Interviewer: The target is a sulfurtransferase TusA family protein from Haematospirillum: MNVYKKDHFIDIAGEVCPFTFVKIKILLDKVERGSTVRVRLSGADSIKNVPASVRSEGHLILSCHPENIGDPYGPHILTIEKQ

The starting nanobody, numbered sequentially along its chain, is: DVQLQASGGGSVQAGGSLRLSCVASQNIADFTLVGWYRQVPGSQRERVALITPVYLDYAGSVEGRFTISRDNAKNSIYLQMNNLKPEDSAVYYCRAVRDPTYWGQGTQVTVSS

The two are predicted to dock like this:
Amino acid sequence: MNVYKKDHFIDIAGEVCPFTFVKIKILLDKVERGSTVRVRLSGADSIKNVPASVRSEGHLILSCHPENIGDPYGPHILTIEKQ
Amino acid sequence: DVQLQASGGGSVQAGGSLRLSCVASQNIADFTLVGWYRQVPGSQRERVALITPVYLDYAGSVEGRFTISRDNAKNSIYLQMNNLKPEDSAVYYCRAVRDPTYWGQGTQVTVSS
Repeated sequence: MNVYKKDHFIDIAGEVCPFTFVKIKILLDKVERGSTVRVRLSGADSIKNVPASVRSEGHLILSCHPENIGDPYGPHILTIEKQ
Repeated sequence: DVQLQASGGGSVQAGGSLRLSCVASQNIADFTLVGWYRQVPGSQRERVALITPVYLDYAGSVEGRFTISRDNAKNSIYLQMNNLKPEDSAVYYCRAVRDPTYWGQGTQVTVSS
């Protein structure tokens, strides 16, 4: 649904630290400024720490919410705008 | 489709204040990011103040002087700009995100020394 830039998706719900953020960073380094990257992630540590790391790298968090509204502790979709 | 109407710009002397308003054509409660950017001719649009899902974000050059707020009951996003400086002169654009991004048409702010 990116009417302005390419949409990118990566599923890291099965990954463990430190590989979770590394894979996101590699993808963010390859995409154009303004592109949207959507990340499926799981686990309380990842849901807390991955957005903080993305912010720390200078990128913008557009949204972060449970994939299923009925499962608030399940996988989340994090939406990032490359800066 | 969401329309954003920016207003409140104008001319002001250095040290003065302005309040920008951005009114949305739809309810804004579910927008995950709202904010203000600014642009001078020949430059890229730059981030000024954002309300993101996880933090408030101010450009360093405006921190302590500008305050962003939102009023969901009025479908409005505001930027209070105090202690304005000539380098704050720009067209200010509001942004709202509900996948996709929506932009306002811009409102000119001119600060004279």

All structures and outcomes here are computed predictions, not measurements.

What predicted consequence does Y55E/T101N have for binding? The binder's Tyr55, in CDR2, rests against the target's Arg55, while Thr101 in CDR3 has no steady contact.

Designer: Binding is predicted to become much weaker, and no reliable pose emerges. Glutamate could pair with arginine, but probably cannot replace the broad surface of a ring.

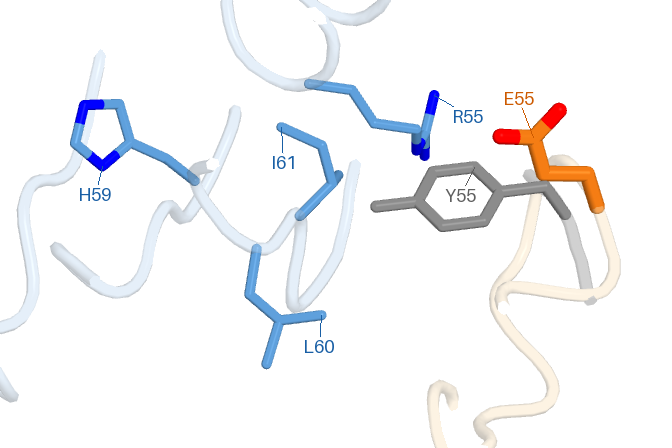
Y55E near target Arg55 and Ile61, with the old side chain gray, the new one orange and target residues blue. These views use one predicted model apiece and draw its polar contacts as dashes; the text counts only contacts that most of the models share.

Interviewer: How does L33V/T52D/P53E affect the thermodynamic favourability of binding? In CDR1, Leu33 touches the target's Leu60 and Leu62. In CDR2, Thr52 grazes target Leu60 and Ile61, and Pro53 lies against Ile61, Leu62 and Ser63.

Designer: It goes down in the prediction, and the pose is uncertain. Acidic side chains may be costly to bury against this largely hydrophobic strand.

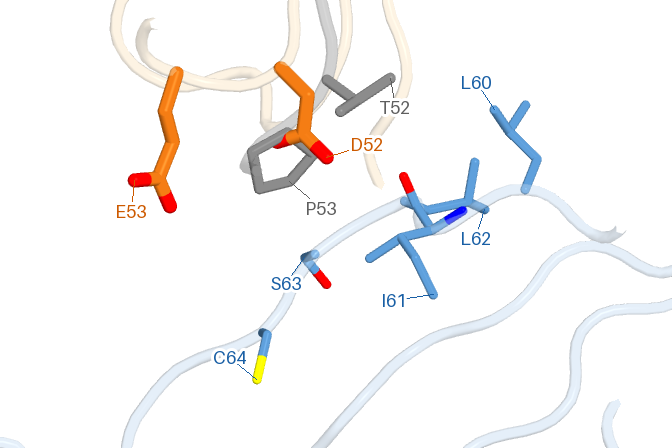
T52D and P53E laid onto the earlier pose, beside target Leu60 to Cys64.

Interviewer: Weaker or stronger: the binder with L33P/V54Q/P100E? Leu33 meets the target's leucines, Val54 in CDR2 brushes target Ile61, and Pro100 in CDR3 has no stable partner.

Designer: Much weaker, by prediction, with no dependable pose. Proline at 33 may remove packing and distort the loop, though the other replacements could contribute.

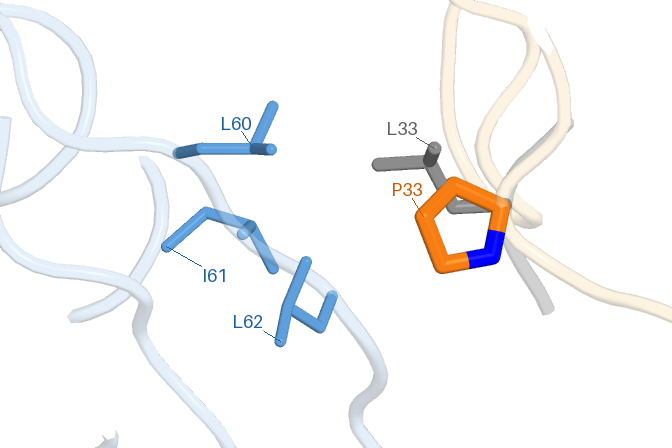
L33P beside target Leu60, Ile61 and Leu62.

Interviewer: What does R95K/V97L do to binding? In CDR3, Arg95 forms a salt bridge with target Glu81, and Val97 just reaches target Leu62.

Designer: Predicted binding becomes far weaker, and the binder cannot be placed with confidence. Lysine keeps the charge, so arginine's reach and forked tip may matter, or leucine may fit poorly.

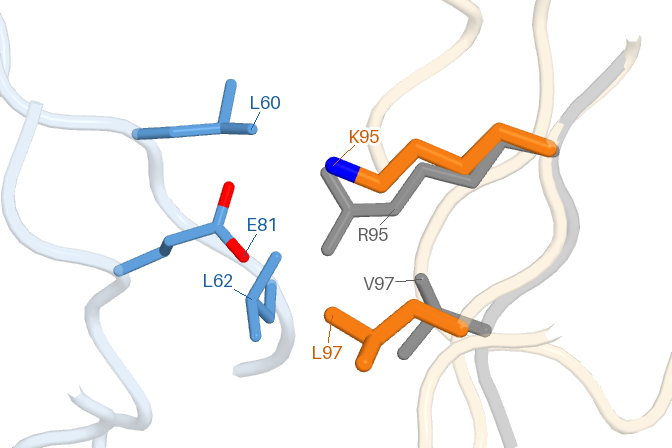
R95K and V97L laid onto the earlier pose, near target Leu62 and Glu81.

Interviewer: How does favourability respond to Y55D/P100F/T101W? Tyr55 leans on target Arg55, and the other positions make no lasting contact.

Designer: The computed favourability drops sharply, again without a trustworthy pose. Aromatics in CDR3 apparently fail to make up for the lost tyrosine, and could be disruptive themselves.

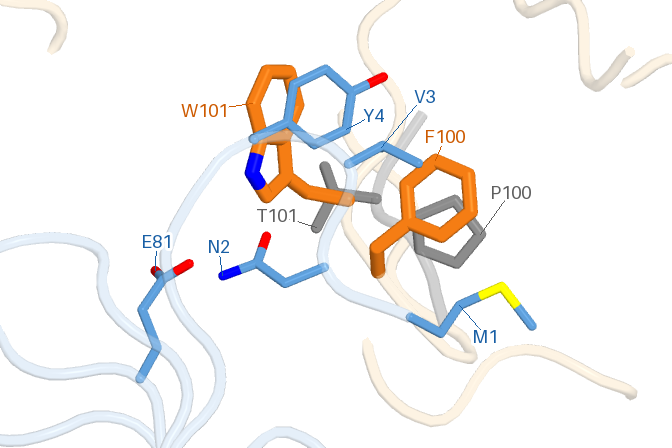
T101W and P100F laid onto the earlier pose, with target Met1 to Tyr4 and Glu81.

Interviewer: Is T32L/L50V/V97K weaker or stronger? Thr32 in CDR1 hydrogen-bonds to the backbone of target Leu62 and touches Ser63. Leu50 in CDR2 sits on target Leu60, and Val97 skims Leu62.

Designer: Stronger, in the model, and this mutant becomes the parent sequence. The pose shifts, with Leu32 on target Leu62 and Val50 on Leu60. Lys97 lies along target Leu62, hydrogen-bonds to Thr36 and forms a salt bridge with Glu81. Its carbon chain and charged tip plausibly suit this boundary between oily and acidic surface.

Elsewhere, Thr52 gains a hydrogen bond to the target's Ile61 backbone and framework Arg47 reaches target Leu60, while Leu33 and Pro53 lose some packing. No single replacement can take the credit.

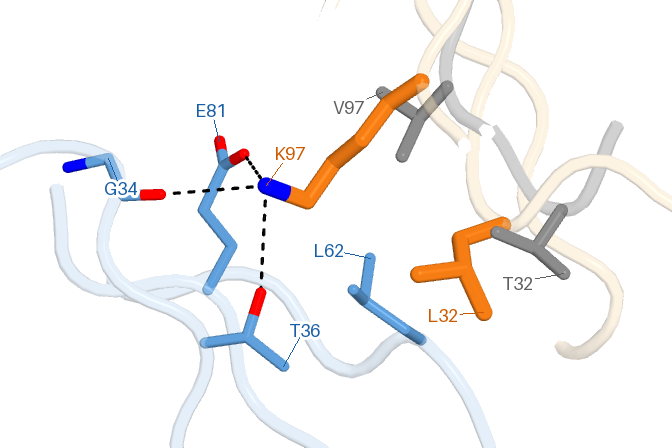
V97K and T32L near target Thr36, Leu62 and Glu81, with the old binder laid onto the new pose.

Interviewer: What follows from T52Q/D57E/P100F? Thr52 has that backbone bond and touches target Leu62. Asp57 in CDR2 pairs with target Arg55 and contacts Leu60, while Pro100 has no steady partner.

Designer: Binding is expected to become much weaker, and no convincing pose is found. The CDR2 replacements stay polar but are longer, so they may overshoot closely spaced partners.

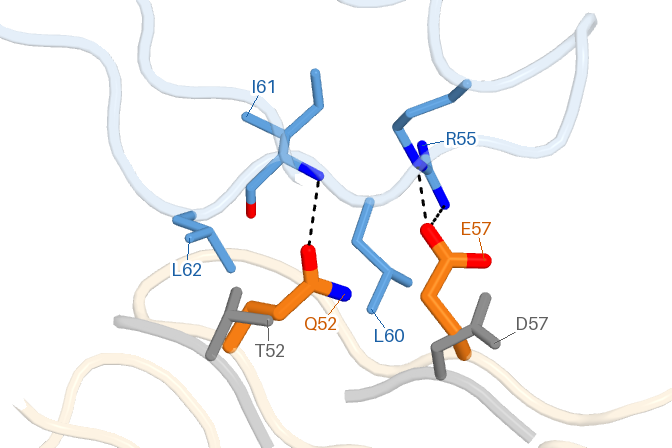
T52Q and D57E beside target Arg55 and Leu60 to Leu62.

Interviewer: How is favourability affected by L32I/P53M? Leu32 packs against target Leu62, which Pro53 now only grazes.

Designer: It goes up greatly in the prediction, giving a new parent sequence. Ile32 stays on target Leu62, while Met53 makes a backbone-to-backbone hydrogen bond with it and packs against Ser63. Proline has no amide hydrogen to donate, so replacing it may let CDR2 pair with the target strand, although isoleucine could also help. The gain comes despite Lys97 losing its salt bridge.

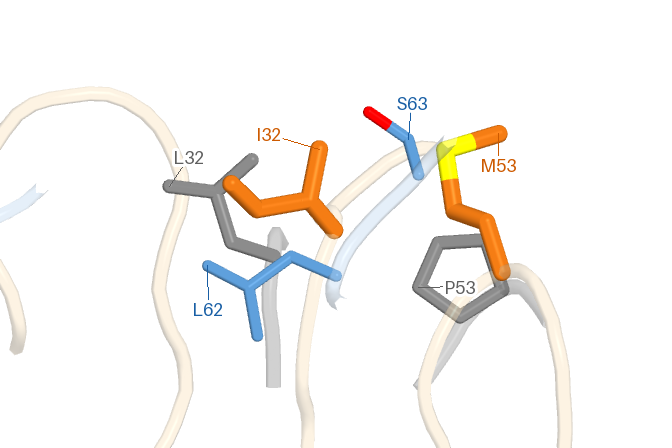
L32I and P53M against target Leu62 and Ser63.

Interviewer: Weaker or stronger with I32K/V54I/Y55A? Ile32 touches target Leu62 and Val54 touches Ser63. Tyr55 now covers target Arg55 and Ile61 and hydrogen-bonds to the Ile61 backbone.

Designer: Far weaker, as modelled. Lys32 still meets target Leu62 and Ile54 reaches both Ile61 and Ser63, but Ala55 hardly reaches Arg55. Losing the tyrosine's packing and bond is a likely cause.

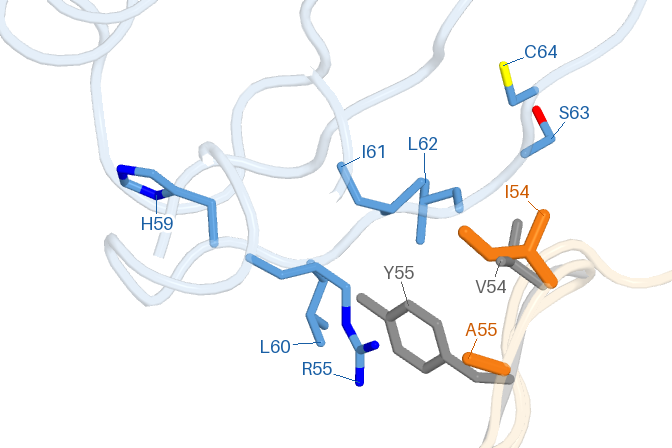
V54I and Y55A near target Arg55 and Ile61 to Ser63.

Interviewer: What is the consequence of T52S/Y55F? Both old residues hydrogen-bond to the target's Ile61 backbone and pack on that residue; Thr52 also touches Leu62, and Tyr55 touches Arg55.

Designer: Predicted binding becomes much weaker. Phe55 keeps the packing but loses the hydrogen bond, while Ser52 keeps its bond but stops packing on target Ile61. Only a hydroxyl and a methyl are gone, which suggests a very exact fit, though their effects cannot be separated.

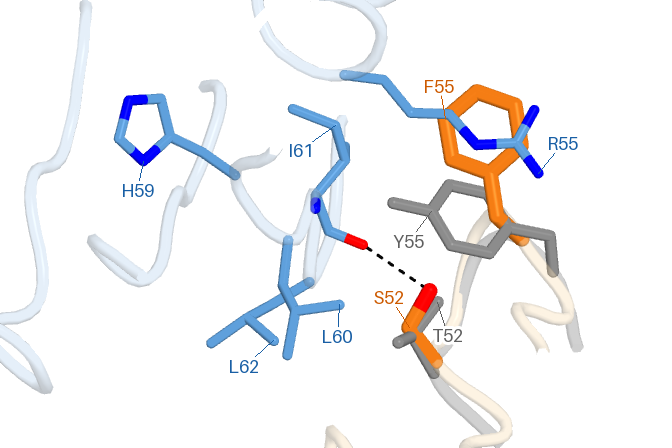
Y55F and T52S beside target Arg55, Ile61 and Leu62.

Interviewer: Which way does favourability move with L56I/D57F/K97R? Leu56 in CDR2 brushes target Arg55, Asp57 pairs with that arginine and touches Leu60, and Lys97 lies on target Leu62.

Designer: Down, according to the prediction. Arg97 bonds to target Thr36 and Glu81 but leaves Leu62, and Ile56 has no steady contact. Phe57 keeps target Leu60 but gives up the salt bridge to Arg55, which may outweigh the gains.

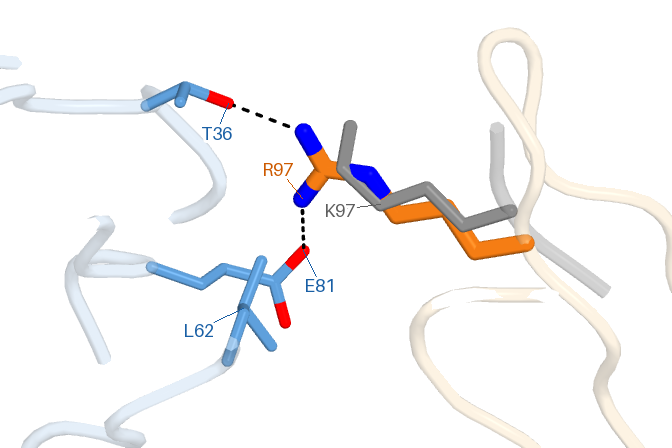
K97R near target Thr36, Leu62 and Glu81.

Interviewer: And Y55S/K97Q, weaker or stronger? Tyr55 holds target Arg55 and Ile61, and Lys97 rests on Leu62.

Designer: The prediction is much weaker. Ser55 makes no lasting contact, and Gln97 only skims target Thr36 and Glu81. A hydroxyl seems of little use at 55 without the ring that carries it to the target.

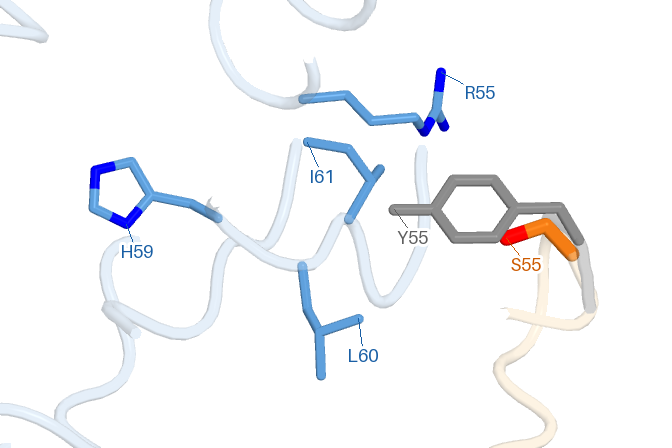
Y55S near target Arg55 and Ile61.

Interviewer: What happens to binding with V50A/Y55D/R95Q? Val50 touches target Leu60, Tyr55 spans Arg55 and Ile61, and Arg95 pairs with Glu81.

Designer: It is predicted to weaken greatly. Ala50 still touches target Leu60. Asp55 gains a salt bridge to target Arg55, but Asp57 loses its own, and the Ile61 contacts at 55 vanish. Gln95 lets go of target Glu81, while Lys97 picks up Glu81 and Thr36. The charge pairs seem merely to be traded, leaving the tyrosine's loss unpaid.

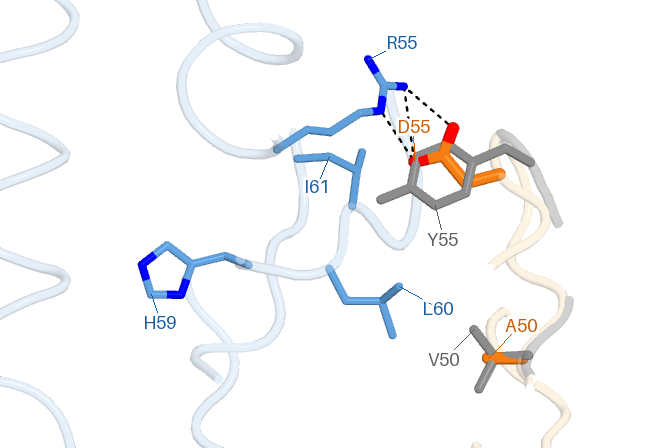
Y55D and V50A beside target Arg55, Leu60 and Ile61.

Interviewer: How does V54D/R95N affect favourability? Val54 sits against target Ser63, and Arg95 bridges to Glu81.

Designer: It falls steeply in the model, with no reliable pose. Asparagine cannot form that salt bridge, and aspartate may be unwelcome beside the uncharged strand.

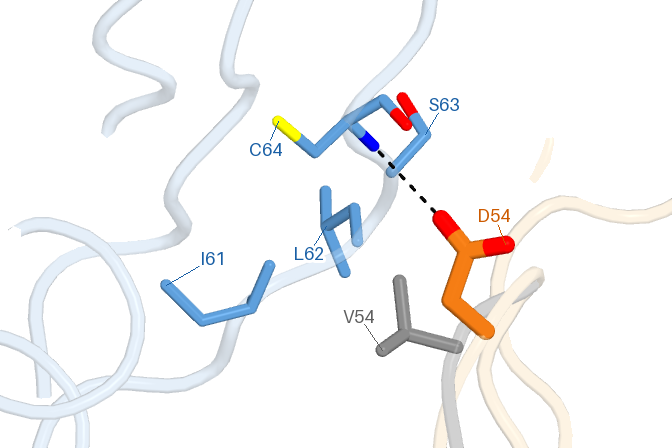
V54D beside target Ile61 to Cys64.

Interviewer: Is L33A/M53S/Y55R weaker or stronger? Leu33 packs on target Leu62, Met53 bonds to its backbone and touches Ser63, and Tyr55 covers Arg55 and Ile61.

Designer: Much weaker, by prediction. Ala33 scarcely reaches target Leu62, and Ser53 keeps the backbone pairing and adds a bond there but leaves Ser63. The binder's new Arg55 sits close to the target's Arg55. Repulsion and thinner packing probably both count, even though Lys97 regains its salt bridge.

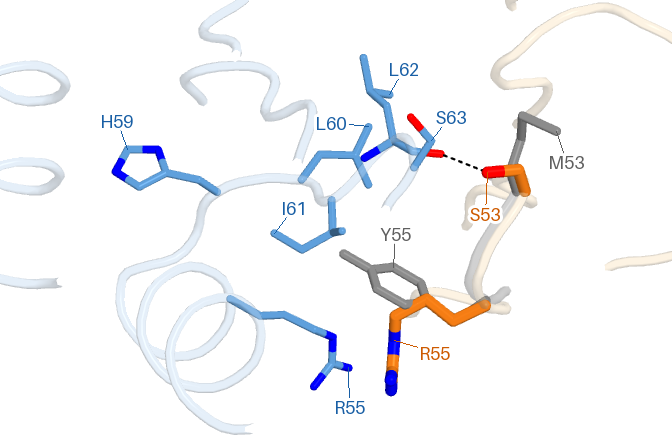
Y55R and M53S near target Arg55, Leu62 and Ser63.

Interviewer: What consequence does I32Y/M53Q/L56I have? Ile32 touches target Leu62, Met53 pairs with its backbone and meets Ser63, and Leu56 grazes Arg55.

Designer: Binding is predicted to become stronger, and this is the new parent sequence. Tyr32 spreads over target Leu62, Ser63 and Thr79 and hydrogen-bonds to Arg38. Gln53 and Ile56 preserve their predecessors' contacts, while Lys97 and Asp99 gain salt bridges to target Glu81 and Arg38, respectively. The tyrosine's wider reach is the likeliest explanation, though it is not tested alone.

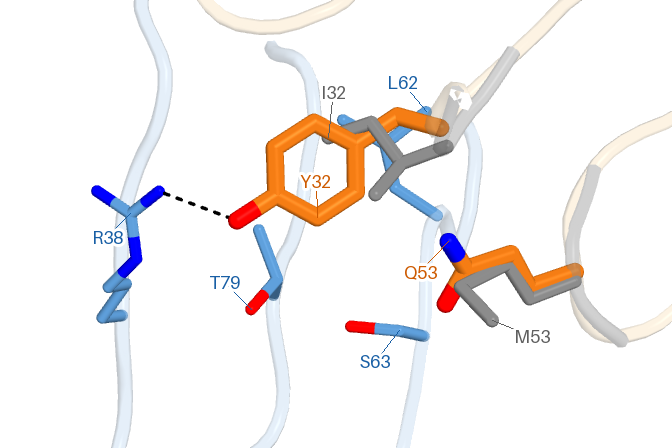
I32Y and M53Q with target Arg38, Leu62, Ser63 and Thr79.

Interviewer: How does favourability fare with L33V/Y55V/D99I? Leu33 touches target Leu62, Tyr55 holds Arg55 and Ile61, and Asp99 in CDR3 pairs with Arg38.

Designer: The computed favourability goes far down. Val33 reaches both target leucines, but Val55 keeps only Arg55 and Ile99 has no stable partner. Hydrophobic side chains apparently cannot stand in for the lost hydrogen bond and salt bridge.

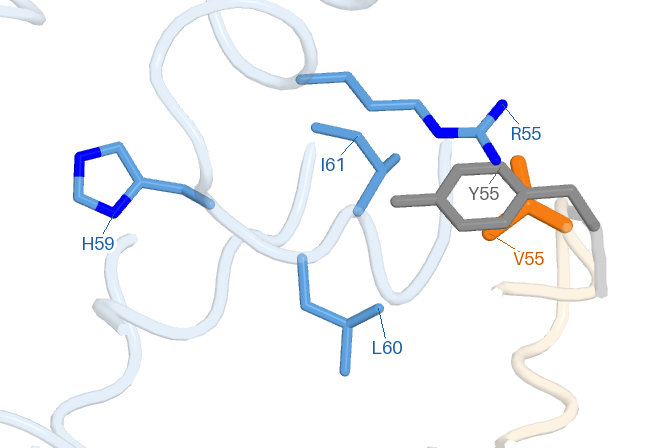
Y55V near target Arg55 and Ile61.

Interviewer: Weaker or stronger: Y32D/L33V? Tyr32 bonds to target Arg38 and covers Leu62, Ser63 and Thr79, while Leu33 touches Leu62.

Designer: Weaker, as predicted by the model. Both new residues touch only target Leu62, and Lys97 slips off it. Aspartate makes no salt bridge with target Arg38, probably being too short.

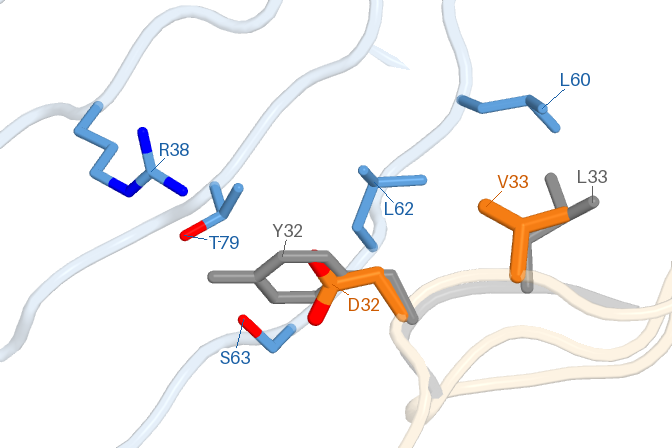
Y32D and L33V near target Arg38, Leu62, Ser63 and Thr79.

Interviewer: Which design comes out best overall?

Designer: The one carrying T32Y/L50V/P53Q/L56I/V97K relative to the start. It has a confident modelled interface and is predicted to bind far better: DVQLQASGGGSVQAGGSLRLSCVASQNIADFYLVGWYRQVPGSQRERVAVITQVYIDYAGSVEGRFTISRDNAKNSIYLQMNNLKPEDSAVYYCRAKRDPTYWGQGTQVTVSS

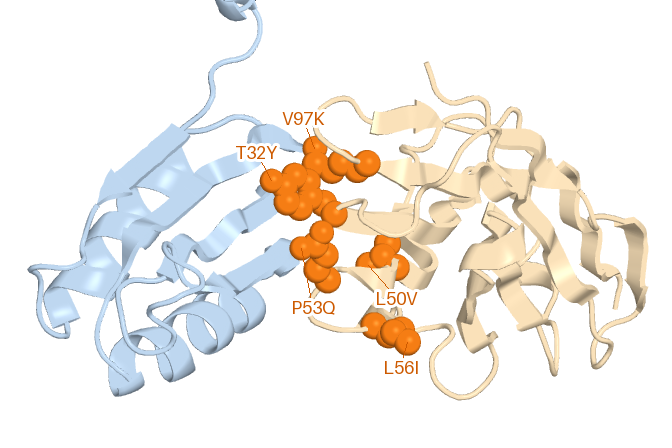
The final complex, with the target pale blue, the binder pale orange and the side chains that differ from the start as orange spheres.

Interviewer: What does this target want from a binder?

Designer: The predictions favour covering the target strand from Leu60 to Ser63 while bonding to its backbone. On the binder, that means tyrosine at 32, hydrophobic residues at 33, 50 and 54, threonine at 52, and a long, uncharged residue at 53 with a free backbone amide. Tyr55 supplies both a ring and a hydroxyl, and every mutant lacking it fares much worse, although always alongside other replacements.

Around that core, the predictions favour matched charges: Asp57 for target Arg55, Arg95 and Lys97 for target Glu81, and Asp99 for target Arg38. They argue against charges at 32 and 52 to 55, against trimming the side chains that cover the strand, and against assuming that a similar residue will preserve a closely fitted contact.